Swaps in a nanobody against an HTH LytTR-type domain-containing protein

Target, an HTH LytTR-type domain-containing protein from Flavobacteriaceae: MTISGKNKSETLKIFESDFVFAKAQQNYVDVYYKTEIGIEQKTFRNTLSNIMKQLPKAWQVHRSYLVNLDYLTSLEGNARKRFMRISETEETIPISQVYYEALHKRLSN

Starting nanobody binder, numbered sequentially along its chain: QVQLVESGGGLVQAGGSLRLSCAASGYIGDVSLFGWFRQAPGKEREGVAAMFRRSGVALYADSVKGRFTISRDKGKNTVYLQMDSLKPEDTATYYCAAFRVYYGRITPDHWGQGTQVTVSS

The predicted pose of the binder on its target:
Amino acid sequence: MTISGKNKSETLKIFESDFVFAKAQQNYVDVYYKTEIGIEQKTFRNTLSNIMKQLPKAWQVHRSYLVNLDYLTSLEGNARKRFMRISETEETIPISQVYYEALHKRLSN
Amino acid sequence: QVQLVESGGGLVQAGGSLRLSCAASGYIGDVSLFGWFRQAPGKEREGVAAMFRRSGVALYADSVKGRFTISRDKGKNTVYLQMDSLKPEDTATYYCAAFRVYYGRITPDHWGQGTQVTVSS
């Protein structure tokens, strides 16, 4: 698959399974993906919403985070502060209550 | 295409236990989660437990938390639901489902045939 920013010269070509997570910062989105040497990152000028439309495996867990749930290793915390851990990195990804409840609702109905 | 077959249902007295099995066959490489659902007569189907295929992380409905445990066998495509401290209100047909994530949607796109669980008082 190909991921692009608003500048069409900003492109990344990876397999769907190589996407790990994405993080929005201001007007940019950092996309983290697996390579033979580990996890790499590419930054795109775009919105999280537009990047999500280019990522078949993306699930939104926070207003600023998309995750490939196939990399999930644990869900931790409580109603005040939830986060997930993912494989290949020690970074934790926050899960907002709104998105946690949306996931639960999808799995309960 | 994945195929799911449930087994292990039956009749049990309140306070008893049952273990349901869901054998998955076919291609499961793009299945993100397996789930257990149940439906009692005259009621809507409800989710009971779910498990992420790769990690084994589990989620539970509040009504069964602490009593039911979802698990899987190591290296096999069989998912289990251990049901302890069963109550008459757990009486239902139990279904296994496979879920895929696709462009921000989680949808069950395959279901088993169901197995009956009846809990007598």
């Amino acid at each position: 698959m190909t991921i692009s920013g608003k500048n069409k010269s900003e492109t990344l070509k990876i397999f769907e399974s190589d996407f790990v997570f994405a993080k929005a910062q201001q007007n940019y989105v950092d996309v983290y993906y697996k390579t033979e040497i580990g996890i790499e990152q590419k930054t795109f000028r775009n919105t999280l919403s537009n990047i999500m439309k280019q990522l078949p495996k993306a699930w939104q867990v926070h207003r600023s985070y998309l995750v490939n749930l196939d990399y999930l290793t644990s869900l931790e915390g409580n109603a005040r502060k939830r986060f997930m851990r993912i494989s290949e990195t020690e970074e934790t990804i926050p899960i907002s209550q709104v998105y946690y409840e949306a996931l639960h609702k999808r799995l309960s109905n | 295409q994945v195929q799911l077959v449930e087994s292990g249902g039956g009749l049990v007295q309140a306070g008893g236990s049952l273990r349901l099995s869901c054998a998955a066959s076919g291609y499961i490489g793009d299945v993100s989660l397996f789930g257990w659902f149940r439906q009692a007569p005259g009621k809507e189907r409800e989710g009971v437990a779910a498990m992420f295929r790769r990690s084994g992380v589990a989620l539970y409905a509040d009504s069964v938390k602490g009593r039911f445990t979802i698990s899987r066998d190591k290296g096999k495509n069989t998912v289990y639901l251990q049901m302890d401290s069963l109550k008459p209100e757990d009486t239902a047909t139990y279904y296994c489902a496979a879920f895929r994530v696709y462009y921000g949607r989680i949808t069950p796109d395959h279901w088993g045939q169901g197995t009956q669980v009846t809990v007598s008082s």

All structures and binding effects here are computed predictions that only experiments could confirm.

1. Binder Phe99 rests on target Leu107, binder Arg105 grazes target Trp59, and binder Asp109 makes no steady contact. Is swapping Phe99 to Ile, Arg105 to Asn and Asp109 to Thr likely to hurt the interaction? Result: No, it is predicted to help, and this becomes the working design. Ile99 and Asn105 brush target Leu107 and Arg106, respectively. Binder Val101 gains packing on target Trp59, binder Ile106 meets target Arg106, and binder Tyr102 hydrogen-bonds to target Glu16. The CDR3 loop may sit better, but no single swap can be credited.

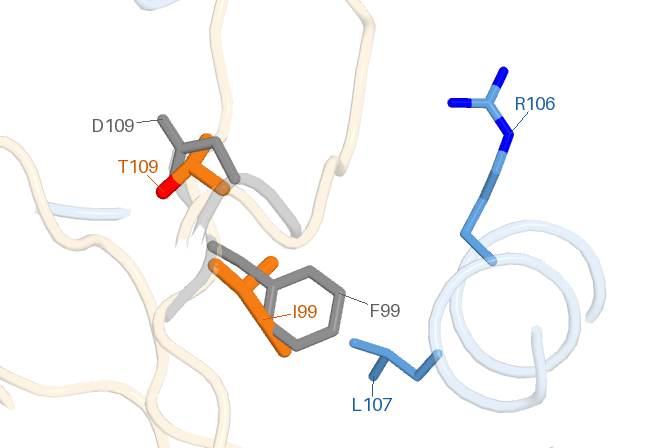
Phe99 to Ile and Asp109 to Thr, with old side chains gray, new ones orange, and target Arg106 and Leu107 blue. The close-ups each come from a single predicted structure, whose polar contacts are dashed; the text counts only contacts that most of the models share.

2. Binder Val57 lies against target Leu72 and Leu75, while binder Ile99 and Asn105 brush target Leu107 and Arg106. What does swapping Val57 to Ile, Ile99 to Lys and Asn105 to Gln do to affinity? Result: It sharply reduces predicted affinity. No reliable binding arrangement emerges. A charge beside nonpolar target Leu107 may be costly, though any of the swaps could be responsible.

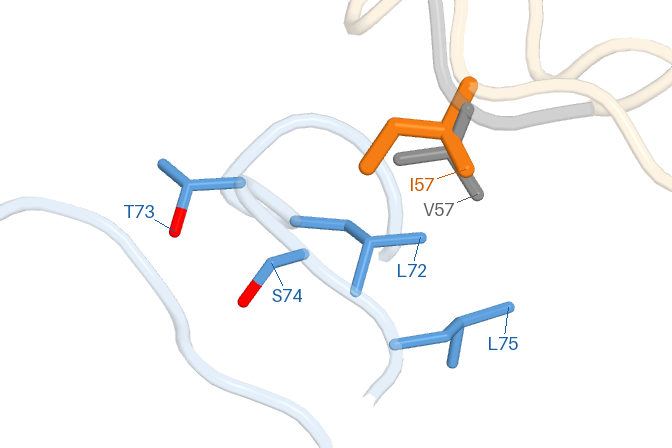
Val57 to Ile, with target Leu72, Thr73, Ser74 and Leu75.

3. Binder Ser55 grazes target Leu72 and Thr73. Binder Gly104 skims target Ala58, Trp59 and Arg106, and binder Ile106 packs against the latter two. Is swapping Ser55 to Leu, Gly104 to Trp and Ile106 to Trp enhancing, neutral or detrimental? Result: Strongly detrimental, by prediction. The binder cannot be placed with confidence. Two tryptophans so close together may crowd CDR3, but their effect is not isolated.

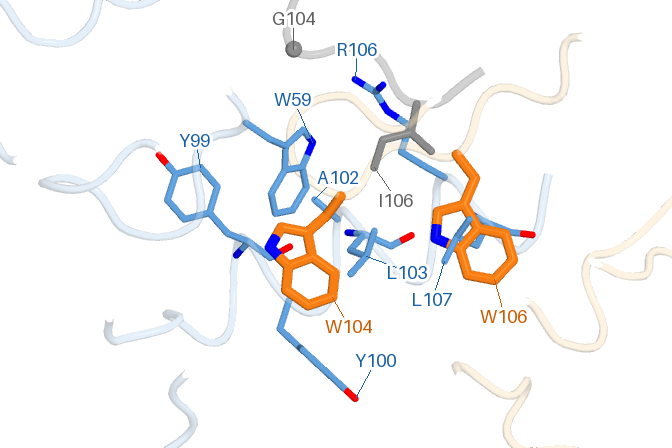
Gly104 to Trp and Ile106 to Trp, laid onto the working design's pose, with target residues including Trp59, Leu103 and Arg106.

4. Binder Val101, in CDR3, sits against target Trp59. Is Val101 to Leu likely to hurt the interaction? Result: No, predicted binding improves, and the swap is kept. Leu101 only lightly touches target Trp59 and Leu69, while binder Gly104 gains a backbone hydrogen bond to target Arg106. Binder Ala50 and Tyr103 lose packing on target Leu107 and Lys53, respectively. The longer nonpolar side chain may help by repositioning the loop.

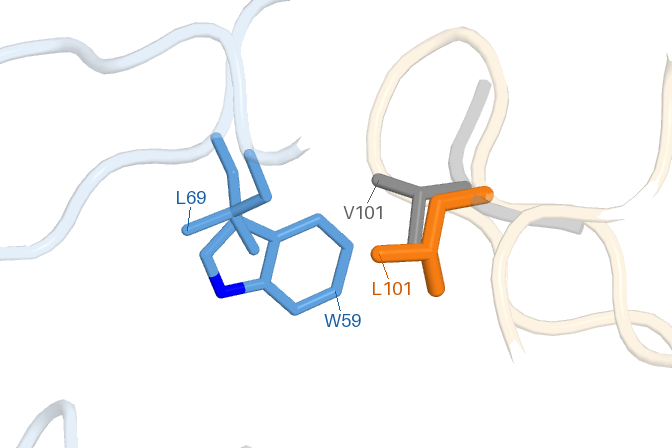
Val101 to Leu, with target Trp59 and Leu69.

5. Binder Phe52, in CDR2, rests on target Leu69 and Leu72. What does Phe52 to Gln do to affinity? Result: It greatly reduces predicted affinity. The modelled complex is too uncertain to show contacts. A polar amide is probably a poor substitute for an aromatic ring against these leucines.

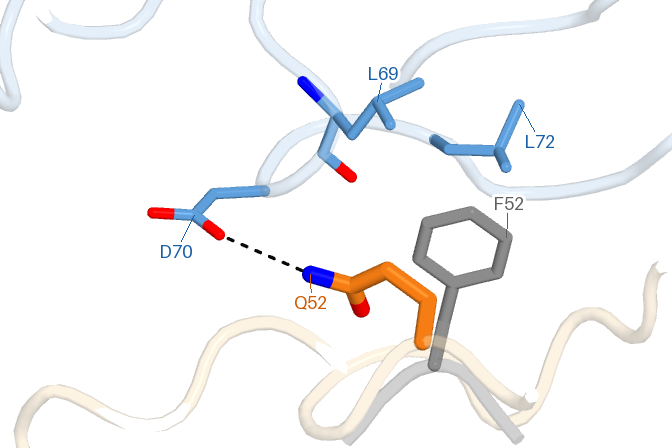
Phe52 to Gln, with target Leu69, Asp70 and Leu72.

6. Binder Ser32, in CDR1, has no steady target contact. Is Ser32 to Leu enhancing, neutral or detrimental? Result: Enhancing, by prediction, and it joins the working design. Leu32 packs against target Leu69 and Asp70, plausibly extending the nonpolar interface where serine falls short. Binder Leu101 settles on target Lys57 and Trp59, and binder Tyr103 regains target Lys53. Some contacts go, including binder Arg54's hydrogen bond to the target Asp70 backbone.

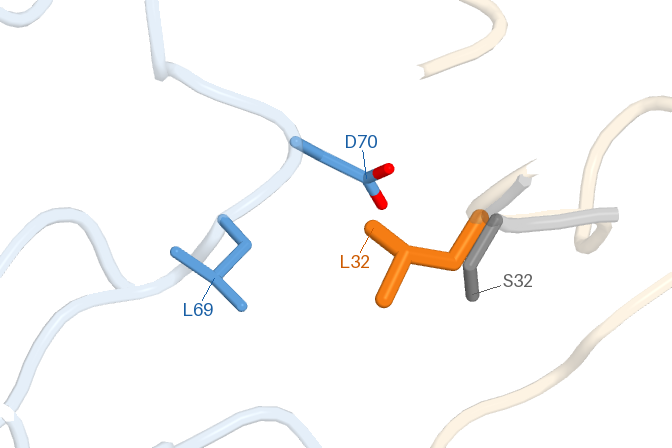
Ser32 to Leu, with target Leu69 and Asp70.

7. Binder Tyr103 lies against target Lys53, Leu55 and Pro56, sharing a backbone hydrogen bond with that proline. Binder Ser55 grazes target Leu72 and Thr73, and binder Gly104 skims target Ala58, Trp59 and Arg106. Is swapping Ser55 to Ile, Tyr103 to Ile and Gly104 to Thr likely to hurt? Result: Yes, predicted binding suffers badly. No dependable pose is found. Losing the tyrosine's broad ring is a plausible cause, though the other swaps may contribute.

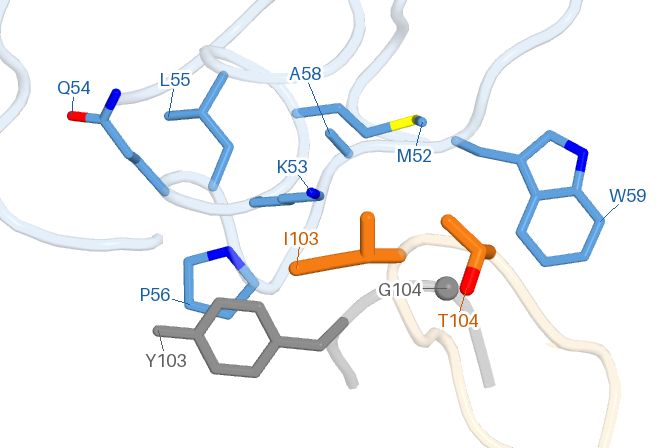
Tyr103 to Ile and Gly104 to Thr, with target residues including Lys53, Leu55, Pro56 and Trp59.

8. Binder Phe52 still covers target Leu69 and Leu72. What does Phe52 to Ile do to affinity? Result: It reduces predicted affinity steeply. Ile52 keeps target Leu72 but loses Leu69. Binder Ser55 gains a hydrogen bond to the target Leu72 backbone and binder Ile106 reaches target Leu107, without compensating. Being nonpolar seems insufficient here without a ring's reach.

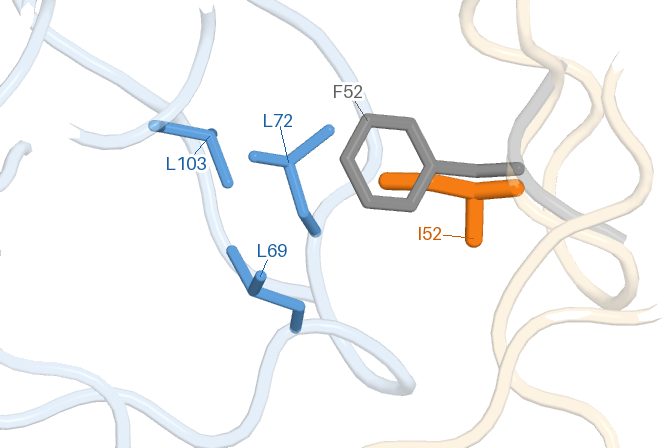
Phe52 to Ile, with target Leu69, Leu72 and Leu103.

9. Binder Ala50, in CDR2, just reaches target Leu107. Is Ala50 to Gly enhancing, neutral or detrimental? Result: Detrimental to predicted affinity. Gly50 has no steady contact, and binder Leu32 loses its packing on target Asp70. The alanine methyl may fill a small space, or glycine may loosen the backbone.

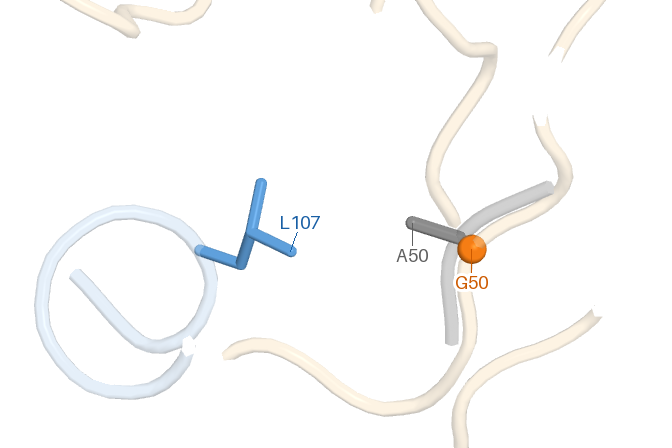
Ala50 to Gly, with target Leu107.

10. Binder Leu101 leans on target Lys57 and Trp59. Is Leu101 to Arg likely to hurt the interaction? Result: Yes, a large loss is predicted. The binder has no convincing placement. Arginine brings a positive charge near target Lys57, which probably disfavors it where valine and leucine fit.

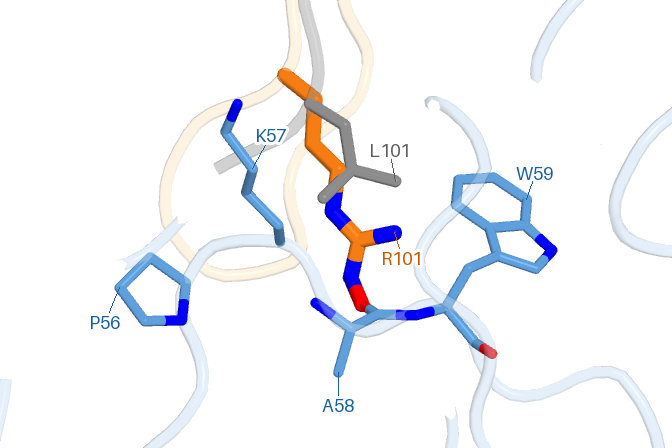
Leu101 to Arg, with target Pro56, Lys57, Ala58 and Trp59.

11. Binder Leu59, in CDR2, packs against target His104. What does Leu59 to Tyr do to affinity? Result: It reduces predicted affinity. Yet Tyr59 contacts target Tyr100, His104 and Leu107, and binder Ile106 gains target Arg106. These added contacts do not explain the decline.

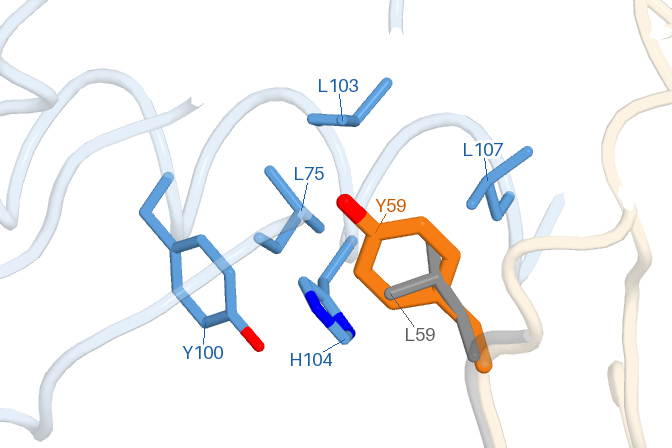
Leu59 to Tyr, with target residues including Tyr100, His104 and Leu107.

12. Binder Ser55, in CDR2, lightly touches target Leu72 and Thr73. Is Ser55 to Pro enhancing, neutral or detrimental? Result: Highly detrimental, by prediction. Pro55 packs more closely on both residues and binder Ile106 gains target Leu107, while binder Leu101 loses target Lys57. The contacts hardly account for so large a drop; proline's rigid backbone may strain the loop.

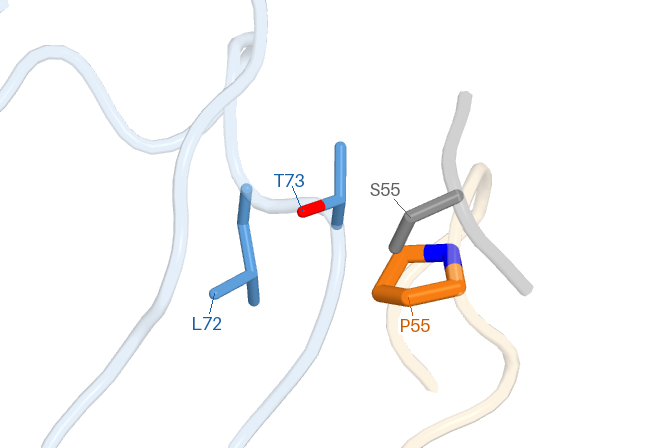
Ser55 to Pro, with target Leu72 and Thr73.

13. Binder Phe52 sits on target Leu69 and Leu72. Is Phe52 to Trp likely to hurt the interaction? Result: No, predicted binding stays about the same, and the working design keeps phenylalanine. Trp52 retains both contacts, adds target Leu75 and Leu103, and hydrogen-bonds to the target Leu69 backbone. Taken with glutamine and isoleucine, this suggests that an aromatic ring matters and extra size adds little.

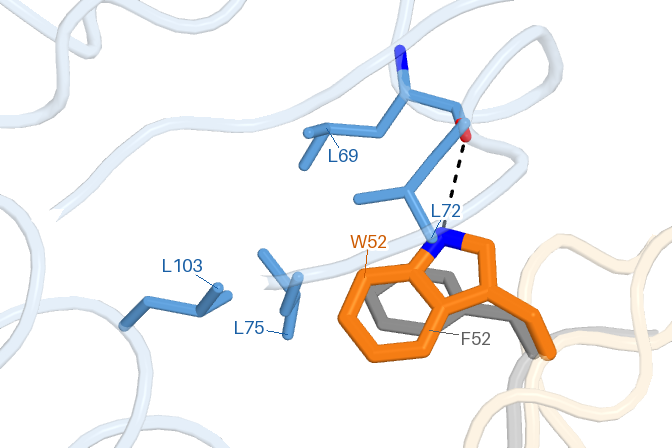
Phe52 to Trp, with target Leu69, Leu72, Leu75 and Leu103.

14. Binder Gly104, in CDR3, skims target Ala58, Trp59 and Arg106. What does Gly104 to Leu do to affinity? Result: It leaves predicted affinity roughly unchanged, so glycine stays. Leu104 packs against target Met52 and makes a backbone hydrogen bond to target Arg106. Binder Ile106 gains target Arg106 and Leu107, while binder Leu101 loses target Lys57. There appears to be room for a side chain, with gains and costs perhaps cancelling.

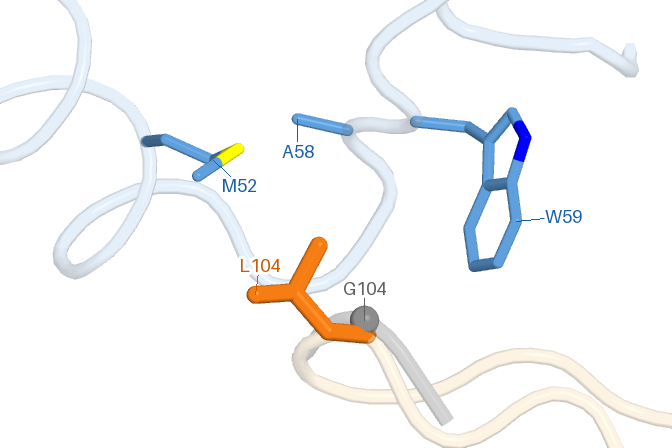
Gly104 to Leu, with target Met52, Ala58 and Trp59.

15. Binder Arg100, in CDR3, makes no lasting target contact. Is Arg100 to Ser enhancing, neutral or detrimental? Result: About neutral, by prediction, and the swap is not kept. Ser100 also lacks steady contact, although binder Phe37 in the framework picks up target Asn109. The side chain at this position probably contributes little to the interface.

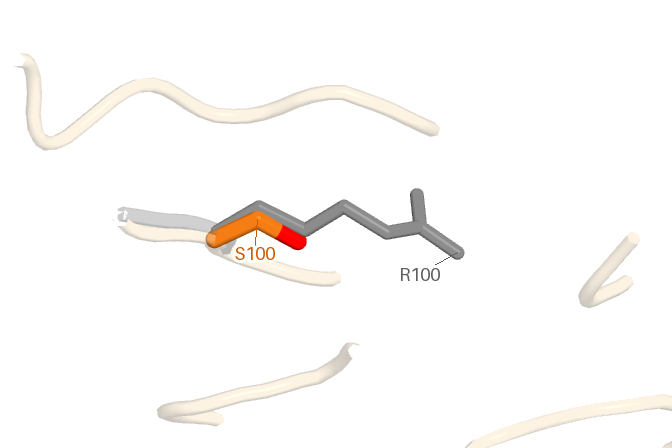
Arg100 to Ser, with no target residue near enough to draw.

16. Binder Ile106, in CDR3, rests on target Trp59. Is Ile106 to Thr likely to hurt the interaction? Result: Yes, predicted binding falls sharply. Thr106 still meets target Trp59, but binder Leu32 and Leu101 lose packing on target Asp70 and Lys57, respectively. A smaller, more polar side chain may cover the tryptophan less well and let the binder shift.

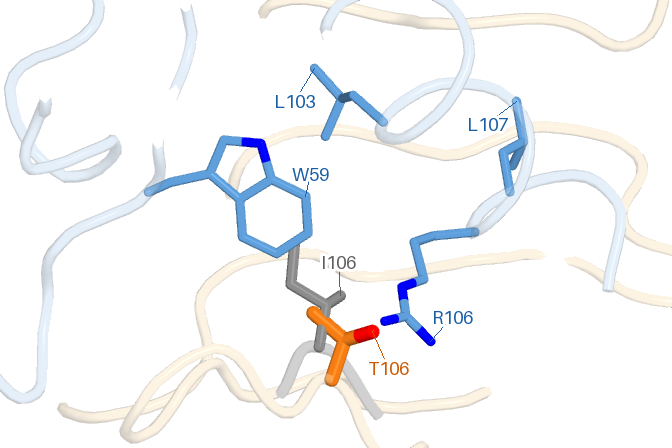
Ile106 to Thr, with target Trp59, Leu103, Arg106 and Leu107.

The best design overall is the working design from trial 6, carrying Ser32 to Leu, Phe99 to Ile, Val101 to Leu, Arg105 to Asn and Asp109 to Thr. It is predicted to bind far better than the start, and its interface is modelled with confidence.

Final sequence: QVQLVESGGGLVQAGGSLRLSCAASGYIGDVLLFGWFRQAPGKEREGVAAMFRRSGVALYADSVKGRFTISRDKGKNTVYLQMDSLKPEDTATYYCAAIRLYYGNITPTHWGQGTQVTVSS

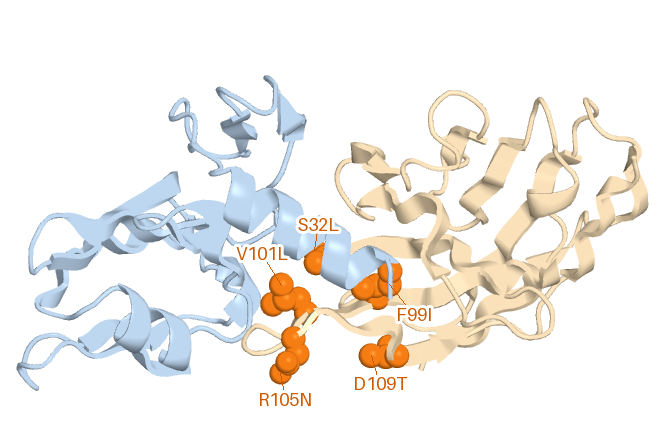
The final complex, with the target pale blue, the binder pale orange, and side chains that differ from the start as orange spheres.

Against this target, the predictions favor well-fitted nonpolar side chains. Around target Leu69 and Leu72, they favor an aromatic ring at binder position 52 and leucine at 32. At target Trp59, they favor binder Leu101 and Ile106. Nearby, binder Tyr103 packs against target Pro56 and pairs with its backbone, though it is never swapped alone. Binder Leu33 and Ile99 cover target Leu107, binder Val57 meets target Leu72 and Leu75, and binder Leu59 meets target His104.

In the binder, the predictions disfavor glutamine or isoleucine at 52, arginine at 101, threonine at 106 and proline at 55, and less severely glycine at 50 and tyrosine at 59. Serine at 100 and leucine at 104 are tolerated without benefit. Added contacts alone are a poor guide to better predicted binding.